# Antibody Fv variants against a putative bacterial transcriptional regulator

The target, a DNA-binding protein and putative transcriptional regulator from Alphaproteobacteria: MTDFGQRLIQAAQEAVAIARGEAEAGSYVLHRPLVIDMRAIREALGLTQDAFAARYRVPLETVRNLEQGRAQPDPAMQAYLTVISREPEIVRRVLETA

The starting Fv, with heavy-chain and light-chain variable domains: VH: EVQLVESGGGLVQPGGSLRLSCAASGFTYSIGLTHWVRQAPGKGLEWVASIGALEDATYYADSVKGRFTISADTSKNTAYLQMNSLRAEDTAVYYCARTAFSIYRSEELDMAYWGQGTLVTVSS VL: DIQMTQSPSSLSASVGDRVTITCRASQSIGNYLAWYQQKPGKAPKLLIYSASSLQSGVPSRFSGSRSGTDFTLTISSLQPEDFATYYCQQRYDSLNGYTFGQGTKVEIK

The predicted pose of the binder on its target:
């Protein structure tokens, strides 16, 4: 397993652990399901849907469907989005040279 | 302890330039929006400019387009506002603000963190 | 750009009063609206995000609501420390900027 692959797995595991900790905070309160929010990542990068789709090679219709709640990210997409949120410039450069 | 510290304010003549800095510390995540928001004496808050985590993801209020440039140096965890062709109406306290970030909640991308502000005075 | 029209520009109220401040967006912005409190000489403080969600550490006497493009901040029982200026702010998307309302100054009688 490459160093990049290990960092990817660890980032996803950390995100799940943080989310579980929030849900477990001694609360009776109903918590919404923890699903990676495409819009949160895209807006934090400062990108439009079109720009995100082009730069990170995610089909634009997929970006729209995820943000509108018409689809849920599968595990591979969740991992990819987590990596983008941690290392956006590295991912961009890798994709440009591939 | 999350901190945002602005610097670079001062007195400048009309037509002059200043560069403001916003040094960030204590954030546990690398992405989010950074904003400059100004407040003229006795007036309300006015959004000036924003930058996302990518250096080319910049946005400006119409009142400053072409005169101000927002940028960031991620190695120093610092954002900048280069202000050129300054006018008297640019006189204000300039605040740096930054979002919280969660990959699960786009609703938390509001200006949760603010610096203390730095005063820019443009007068002859 | 999305215009945010806030009213009233100022109001006077007594401790214990119910205070209501309104903000209207020039177009639909969903729930992408925040409320901020600013005391003299201080930076703004986030009170409400997503139109109605209370920021951590904010007293429960503050609440927010939305009806279409109209947004309301309510203080159910005004306290002396609530003397401040309040701002709404839209965050619909980056292309529409991050515009603020004009502010509402709350003064205690």
């Amino acid at each position: 397993m490459t160093d990049f692959g290990q960092r990817l797995i660890q980032a996803a595991q950390e995100a799940v652990a943080i989310a579980r900790g929030e849900a477990e905070a001694g609360s009776y309160v109903l918590h919404r399901p923890l699903v990676i929010d495409m819009r949160a990542i895209r807006e934090a990068l400062g990108l439009t849907q079109d720009a995100f789709a082009a730069r990170y090679r995610v089909p634009l219709e997929t970006v729209r469907n995820l943000e509108q709640g018409r689809a849920q990210p599968d595990p591979a997409m969740q991992a990819y989005l987590t990596v983008i949120s941690r290392e956006p410039e590295i991912v961009r450069r890798v994709l440009e040279t591939a | 302890e999350v901190q945002l510290v602005e610097s670079g304010g001062g007195l400048v003549q009309p037509g002059g330039s200043l560069r403001l800095s916003c040094a960030a510390s204590g954030f546990t995540y690398s992405i989010g929006l950074t904003h400059w928001v100004r407040q003229a004496p006795g007036k309300g808050l006015e959004w000036v400019a924003s930058i996302g985590a990518l250096e080319d993801a910049t946005y400006y209020a119409d009142s400053v387009k072409g005169r101000f440039t927002i940028s960031a140096d991620t190695s120093k965890n610092t954002a900048y506002l280069q202000m050129n062709s300054l006018r008297a109406e640019d006189t204000a306290v300039y605040y740096c603000a930054r979002t919280a970030f969660s990959i699960y909640r786009s609703e938390e991308l509001d200006m949760a963190y603010w610096g203390q502000g730095t005063l820019v005075t443009v007068s002859s | 750009d999305i215009q945010m029209t806030q009213s009233p520009s100022s109001l006077s109220a007594s401790v214990g009063d119910r205070v209501t401040i309104t903000c209207r967006a020039s177009q639909s912005i969903g729930n992408y609206l925040a409320w901020y409190q600013q005391k003299p000489g201080k930076a703004p403080k986030l009170l409400i995000y997503s139109a109605s969600s209370l920021q951590s550490g904010v007293p429960s006497r503050f609440s927010g609501s939305r009806s279409g493009t109209d947004f309301t901040l309510t203080i159910s029982s005004l306290q002396p420390e609530d003397f401040a200026t309040y701002y709404c702010q839209q965050r619909y998307d980056s292309l529409n900027g991050y515009t603020f309302g004009q502010g509402t100054k709350v003064e205690i009688k």

Residues are numbered sequentially along each chain, not by an antibody scheme. All structures and effects on binding were computed, not measured.

The site centred on the target helix carrying Arg39, Ala40, Ile41, Glu43, Ala44 and Leu45. CDR-H3 lay along this helix and the preceding loop, target Leu34 to Asp37. CDR-H1 and CDR-H2 covered the helix's end and reached target Arg55, Ser85, Pro88 and Glu89, while the light chain met target Arg39, Glu43 and Thr48.

Each variant was built on the current lead, the best design up to that point, and replaced it only if predicted to bind better.

## Heavy-chain G52A

G52A seemed to diminish predicted affinity. In CDR-H2, Gly52 had only grazed target Ala44, Leu45 and Gly46, whereas the alanine rested against Leu45. Heavy-chain Glu55 gained contacts, including a salt bridge with target Arg55, but heavy-chain Ala53 lost its backbone hydrogen bonds to target Ala44 and Leu45. Even a methyl group may have shifted this closely fitted loop.

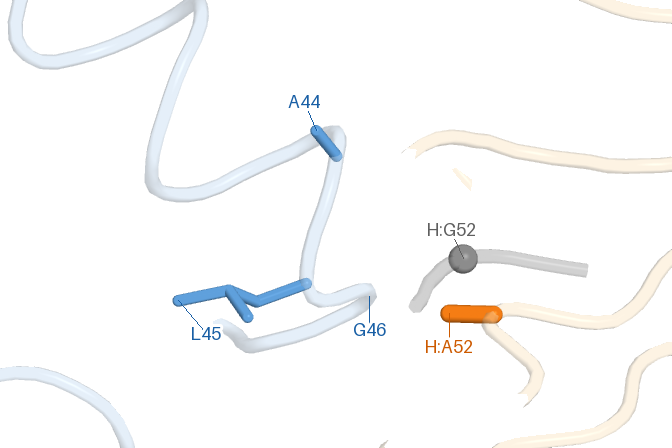
Heavy-chain G52A beside target Ala44, Leu45 and Gly46, with the old side chain gray, the new one orange and target residues blue. The close-ups each come from a single predicted structure, whose polar contacts are dashed; the discussion ignores those that don't recur across predictions.

## Heavy-chain I31F, A57N and S102N with light-chain N96S

For this variant, binding was expected to be stronger than the current lead's, and all four mutations were carried forward. In CDR-H1, Phe31 kept the isoleucine's contacts with target Ala44, Leu45, Ser85 and Pro88 and added Ile41. In CDR-H2, Asn57 extended the alanine's reach from target Gly46 to Leu47. Heavy-chain position 102 stayed marginal, and light-chain position 96 stayed out of steady contact.

Elsewhere, heavy-chain Tyr29 gained a hydrogen bond to the target Ser85 backbone, while heavy-chain Gly32 and Ala53 lost backbone bonds to target Ala44 and Leu45, respectively. An aromatic ring plausibly suited the largely nonpolar patch, but no mutation's contribution was isolated.

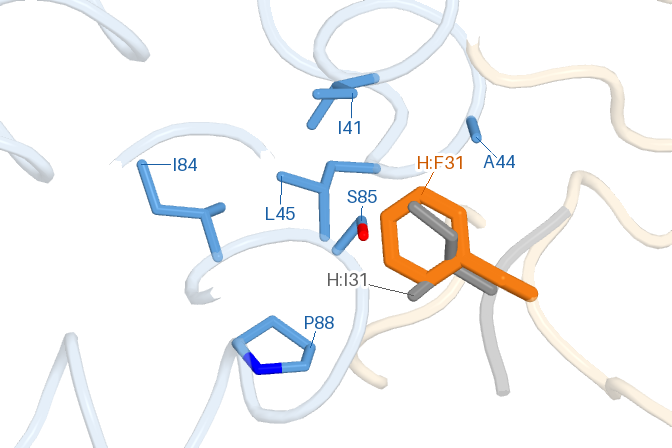
Heavy-chain I31F among target Ile41, Ala44, Leu45, Ile84, Ser85 and Pro88.

## Heavy-chain A53L

Modelling A53L gave a large loss in binding relative to the current lead. Ala53 had touched target Leu45 and bonded backbone to backbone with Ala44. With leucine, the complex could not be placed reliably, suggesting too little room for a branched side chain so near the helix.

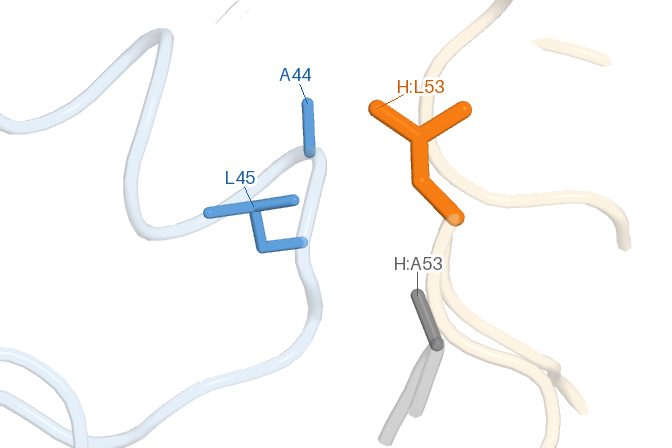
Heavy-chain A53L next to target Ala44 and Leu45.

## Light-chain D93I

D93I appeared to cut predicted affinity sharply. Asp93 in CDR-L3 had only brushed target Arg39 and Glu43, and isoleucine made no lasting contact. Neighbouring light-chain Tyr92 lost its backbone hydrogen bond to target Arg39, and new heavy-chain contacts with target Leu45 and Ser85 did not compensate. A nonpolar, beta-branched residue may have disturbed the loop at this charged edge.

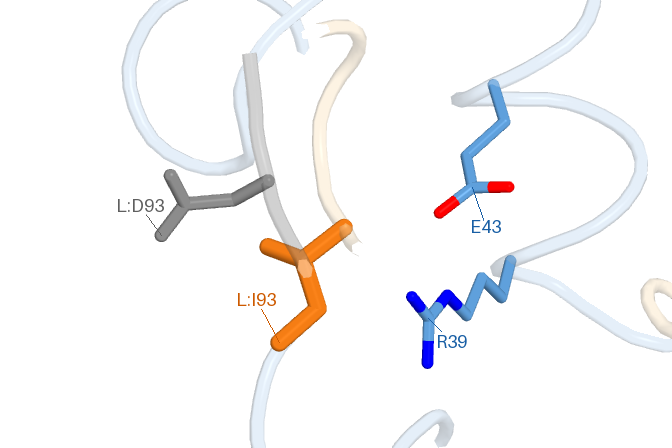
Light-chain D93I near target Arg39 and Glu43.

## Heavy-chain I103W

With I103W, binding was expected to be far weaker than the current lead's. Ile103 in CDR-H3 had nestled against target Ile36 and Ile41 while its backbone bonded to that of Asp37. The tryptophan variant had no dependable binding mode, so the indole was probably too large for this hydrophobic spot.

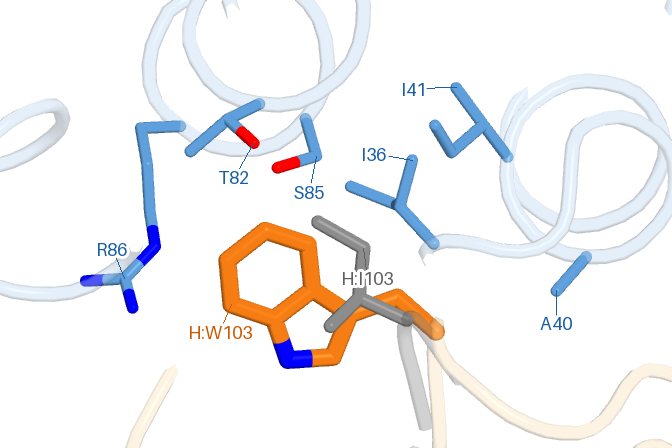
Heavy-chain I103W with target Ile36, Ala40, Ile41, Thr82, Ser85 and Arg86.

## Heavy-chain L33F and F101R with light-chain S94H and L95F

The computed result for this combination was a large loss of binding. Heavy-chain Leu33 had contacted target Glu43, and heavy-chain Phe101 had covered target Ala40, Ile41 and Ala44. Light-chain Ser94 had skimmed target Glu43 and Gly46, with light-chain Leu95 against target Thr48. No trustworthy complex emerged. Putting arginine on a nonpolar surface could be costly, but the other three mutations all added bulk, and blame could not be assigned.

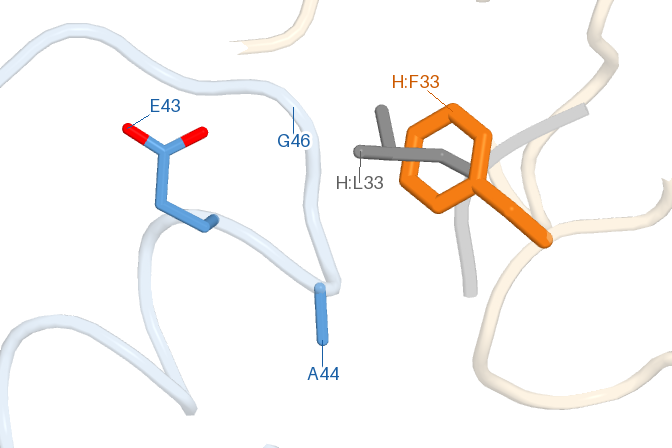
Heavy-chain L33F beside target Glu43, Ala44 and Gly46.

## Heavy-chain R105Y

R105Y seemed to lower predicted affinity. Arg105 in CDR-H3 had sat near the like charge of target Arg32. Tyrosine removed that pairing but made only glancing contact with target Leu34, Asp37 and Ala40. Small gains and losses elsewhere did not clearly explain the decline.

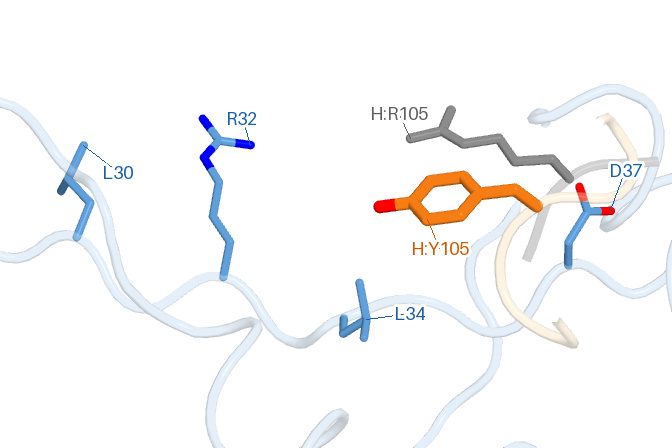
Heavy-chain R105Y near target Leu30, Arg32, Leu34 and Asp37.

## Heavy-chain Y29F

For Y29F, binding was expected to be on par with the current lead's, so tyrosine stayed. Tyr29 in CDR-H1 had hydrogen-bonded to the target Ser85 backbone and leaned on Arg86. Phenylalanine, lacking the hydroxyl, kept neither contact, which suggested that they contributed little.

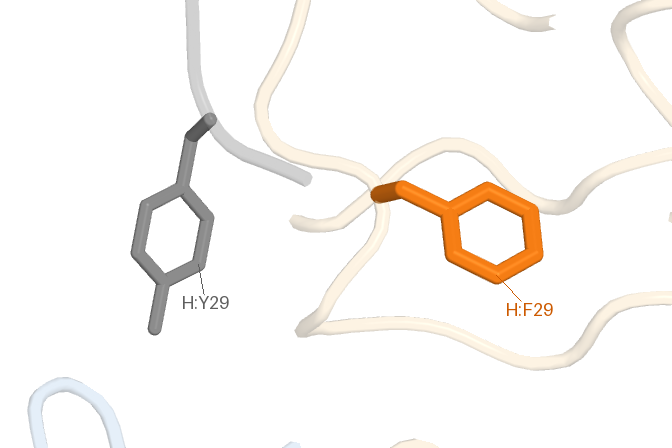
Heavy-chain Y29F, with the old binder laid onto the new pose and no target residue close enough to draw.

## Heavy-chain D110H

Modelling D110H gave a large gain in binding, and the variant became the current lead. Neither aspartate nor histidine at this CDR-H3 position touched the target steadily, so contacts did not explain the gain. Removing a negative charge may have altered the loop's preferred shape or its electrostatics.

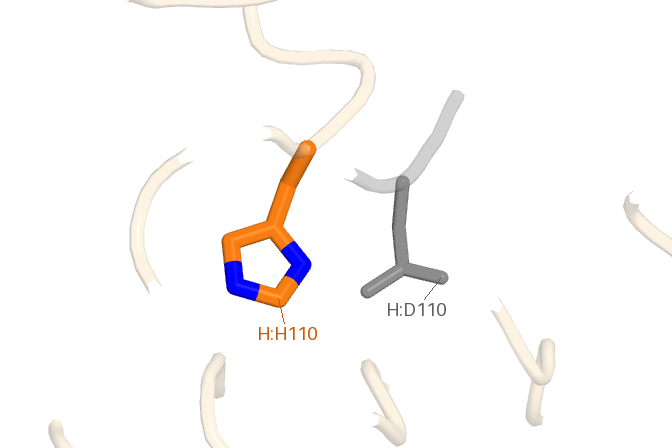
Heavy-chain D110H, with no target residue close enough to draw.

## Heavy-chain L109F

L109F appeared to reduce predicted affinity greatly. Leu109 in CDR-H3 had lain against target Glu43 and Ala44, and phenylalanine retained only Glu43. The rigid, flat ring presumably fitted the helix face less well than leucine.

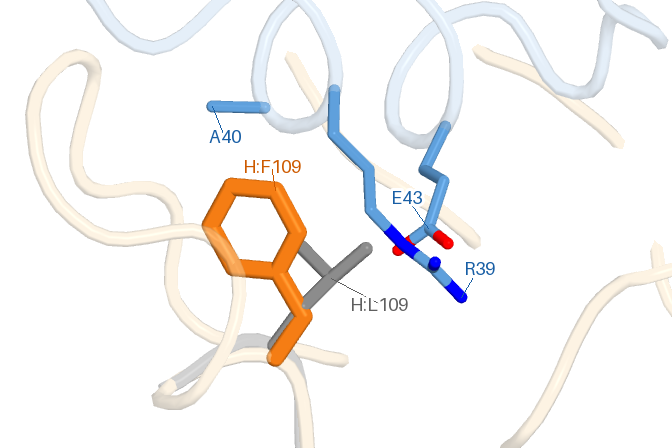
Heavy-chain L109F with target Arg39, Ala40 and Glu43, the old binder laid onto the new pose.

## Heavy-chain Y29W, G32P, L33Y and R105Y

For this variant, expected binding was far weaker than the current lead's. Tyr29 had engaged target Ser85 and Arg86, Gly32 and Leu33 had lightly touched the helix end around target Ala44, and Arg105 had grazed target Val29, Asp37 and Ala40. The mutated Fv could not be positioned with confidence. Proline and larger rings may have distorted CDR-H1, but R105Y had already been unfavourable alone, and the causes could not be separated.

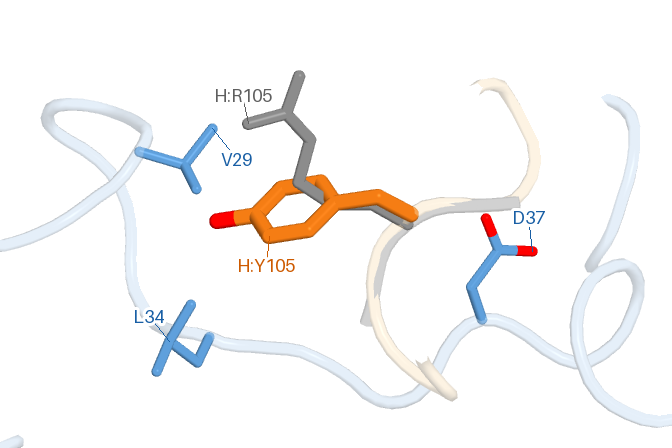
Heavy-chain R105Y with target Val29, Leu34 and Asp37, the variant laid onto the earlier design's pose.

## Light-chain R91H

The computed result for R91H was a gain in binding, and it was carried forward. Arg91 in CDR-L3 had formed a salt bridge with target Glu43, while histidine made no steady contact. Instead, light-chain Ser94 hydrogen-bonded to target Glu43, and heavy-chain Leu33 settled against target Ala44. The shorter side chain may have let its neighbours fit more closely, outweighing the lost ion pair.

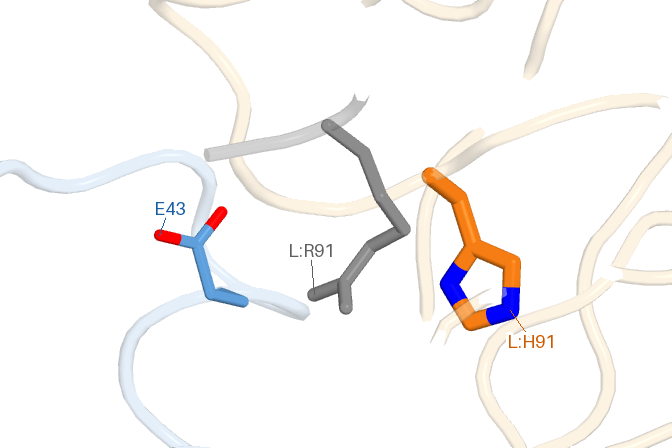
Light-chain R91H near target Glu43.

## Heavy-chain L54F

L54F seemed to diminish predicted affinity. Leu54 in CDR-H2 had touched target Leu45, Pro88 and Glu89. Phenylalanine gave up Leu45 while adding target Leu47, Arg55 and Arg92. Heavy-chain Ala53 switched its backbone bond from target Ala44 to Leu45, and heavy-chain Tyr29 lost its contacts. The broader footprint apparently came at the cost of fit around Leu45.

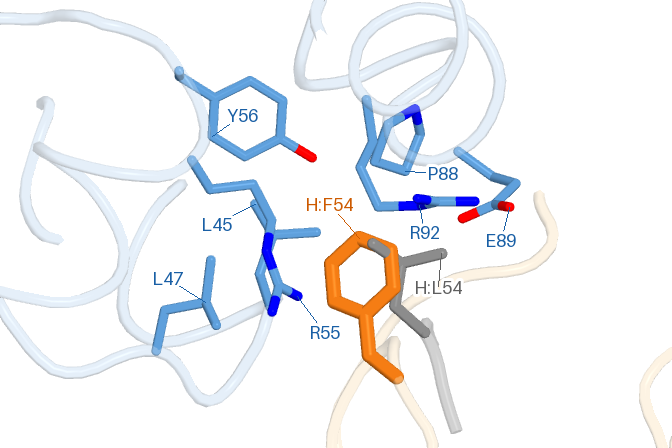
Heavy-chain L54F among target Leu45, Leu47, Arg55, Tyr56, Pro88, Glu89 and Arg92.

## Heavy-chain Y59Q

With Y59Q, binding was expected to match the current lead's, and the mutation was not kept. Tyr59 in CDR-H2 had rested on target Gly46 and hydrogen-bonded to its backbone. Glutamine did neither, and the bond from light-chain Ser94 to target Glu43 also disappeared. These interactions appeared individually dispensable, or were offset in ways the contacts did not show.

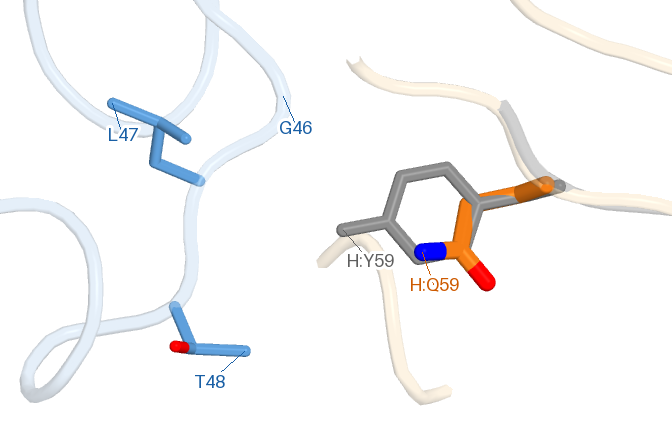
Heavy-chain Y59Q beside target Gly46, Leu47 and Thr48.

## Heavy-chain L54R and Y59S with light-chain Y32L and D93N

Modelling this combination gave a large loss in binding. Heavy-chain Arg54 formed salt bridges with target Glu87 and Glu89 but left Leu45, and heavy-chain Ser59 lost the tyrosine's hold on target Gly46. Light-chain Leu32 only brushed target Arg39, where tyrosine had made firm contact. Light-chain Asn93 removed a like-charge pairing with target Glu43. The improved charge pairing perhaps could not repay the lost packing, although no mutation was isolated.

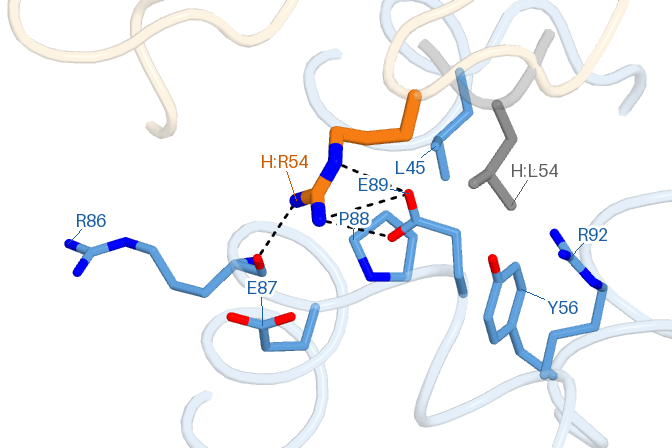
Heavy-chain L54R with target Leu45, Tyr56, Arg86, Glu87, Pro88, Glu89 and Arg92.

## Heavy-chain L33F

L33F alone appeared to weaken predicted affinity severely. Leu33 had touched target Ala44, and phenylalanine spread to Glu43 and Gly46 as well. However, heavy-chain Phe31 lost target Pro88, and heavy-chain Phe101 lost target Ala40. The ring may have wedged its neighbours away, consistent with the poor predictions for both earlier combinations that placed an aromatic here.

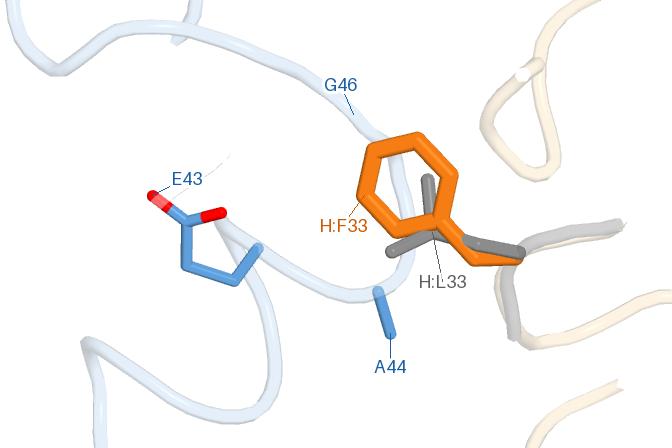
Heavy-chain L33F against target Glu43, Ala44 and Gly46.

## Light-chain S52Y

For S52Y, expected binding was level with the current lead's, so serine stayed. Ser52 in CDR-L2 had only skimmed target Ala25, and tyrosine found no stable partner. The position seemed too peripheral for the added ring to matter.

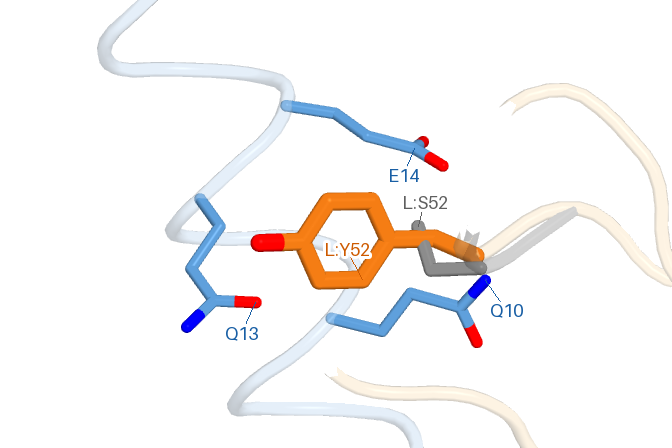
Light-chain S52Y with target Gln10, Gln13 and Glu14, the old binder laid onto the new pose.

## The final design and what the target favours

The best design overall: VH: EVQLVESGGGLVQPGGSLRLSCAASGFTYSFGLTHWVRQAPGKGLEWVASIGALEDNTYYADSVKGRFTISADTSKNTAYLQMNSLRAEDTAVYYCARTAFNIYRSEELHMAYWGQGTLVTVSS VL: DIQMTQSPSSLSASVGDRVTITCRASQSIGNYLAWYQQKPGKAPKLLIYSASSLQSGVPSRFSGSRSGTDFTLTISSLQPEDFATYYCQQHYDSLSGYTFGQGTKVEIK

It carried heavy-chain I31F, A57N, S102N and D110H with light-chain R91H and N96S. Its modelled interface was confident, and it was predicted to bind far better than the start.

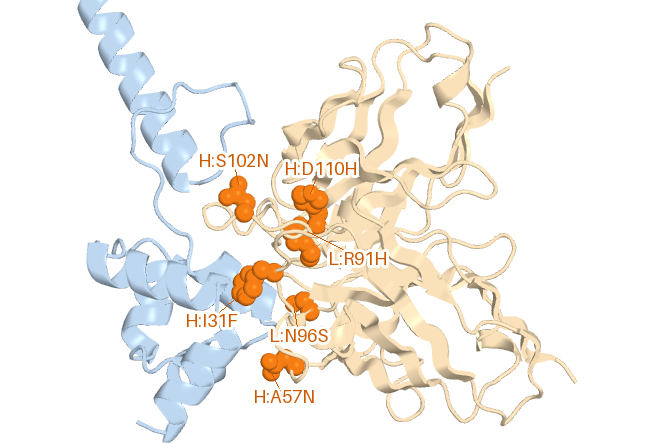
The final complex, with the target pale blue, the binder pale orange and side chains that differ from the start as orange spheres.

The predictions favoured close nonpolar coverage of target Ile36, Ala40, Ile41, Ala44, Leu45 and Pro88. On the heavy chain, this came from phenylalanines at 31 and 101, isoleucine at 103 and leucines at 33, 54 and 109, with small Gly52 and Ala53 at the helix end. Enlarging any of those aliphatic or small residues lowered predicted binding, even when it added contacts.

Around this core, heavy-chain Tyr104 lay along target Leu34 to Ile36, heavy-chain Ser106 hydrogen-bonded to target Asp37, and heavy-chain Asp56 paired with target Arg55, although none was mutated. Light-chain Tyr32 and Tyr92 held target Arg39. The predictions preferred histidine to the original charged residues at heavy-chain 110 and light-chain 91, despite neither histidine touching the target steadily, and tolerated some change at heavy-chain 29 and 59 and light-chain 52.

They argued against extra bulk along the helix, isoleucine at light-chain 93, and treating a new salt bridge or a removed like-charge pair as sufficient in itself.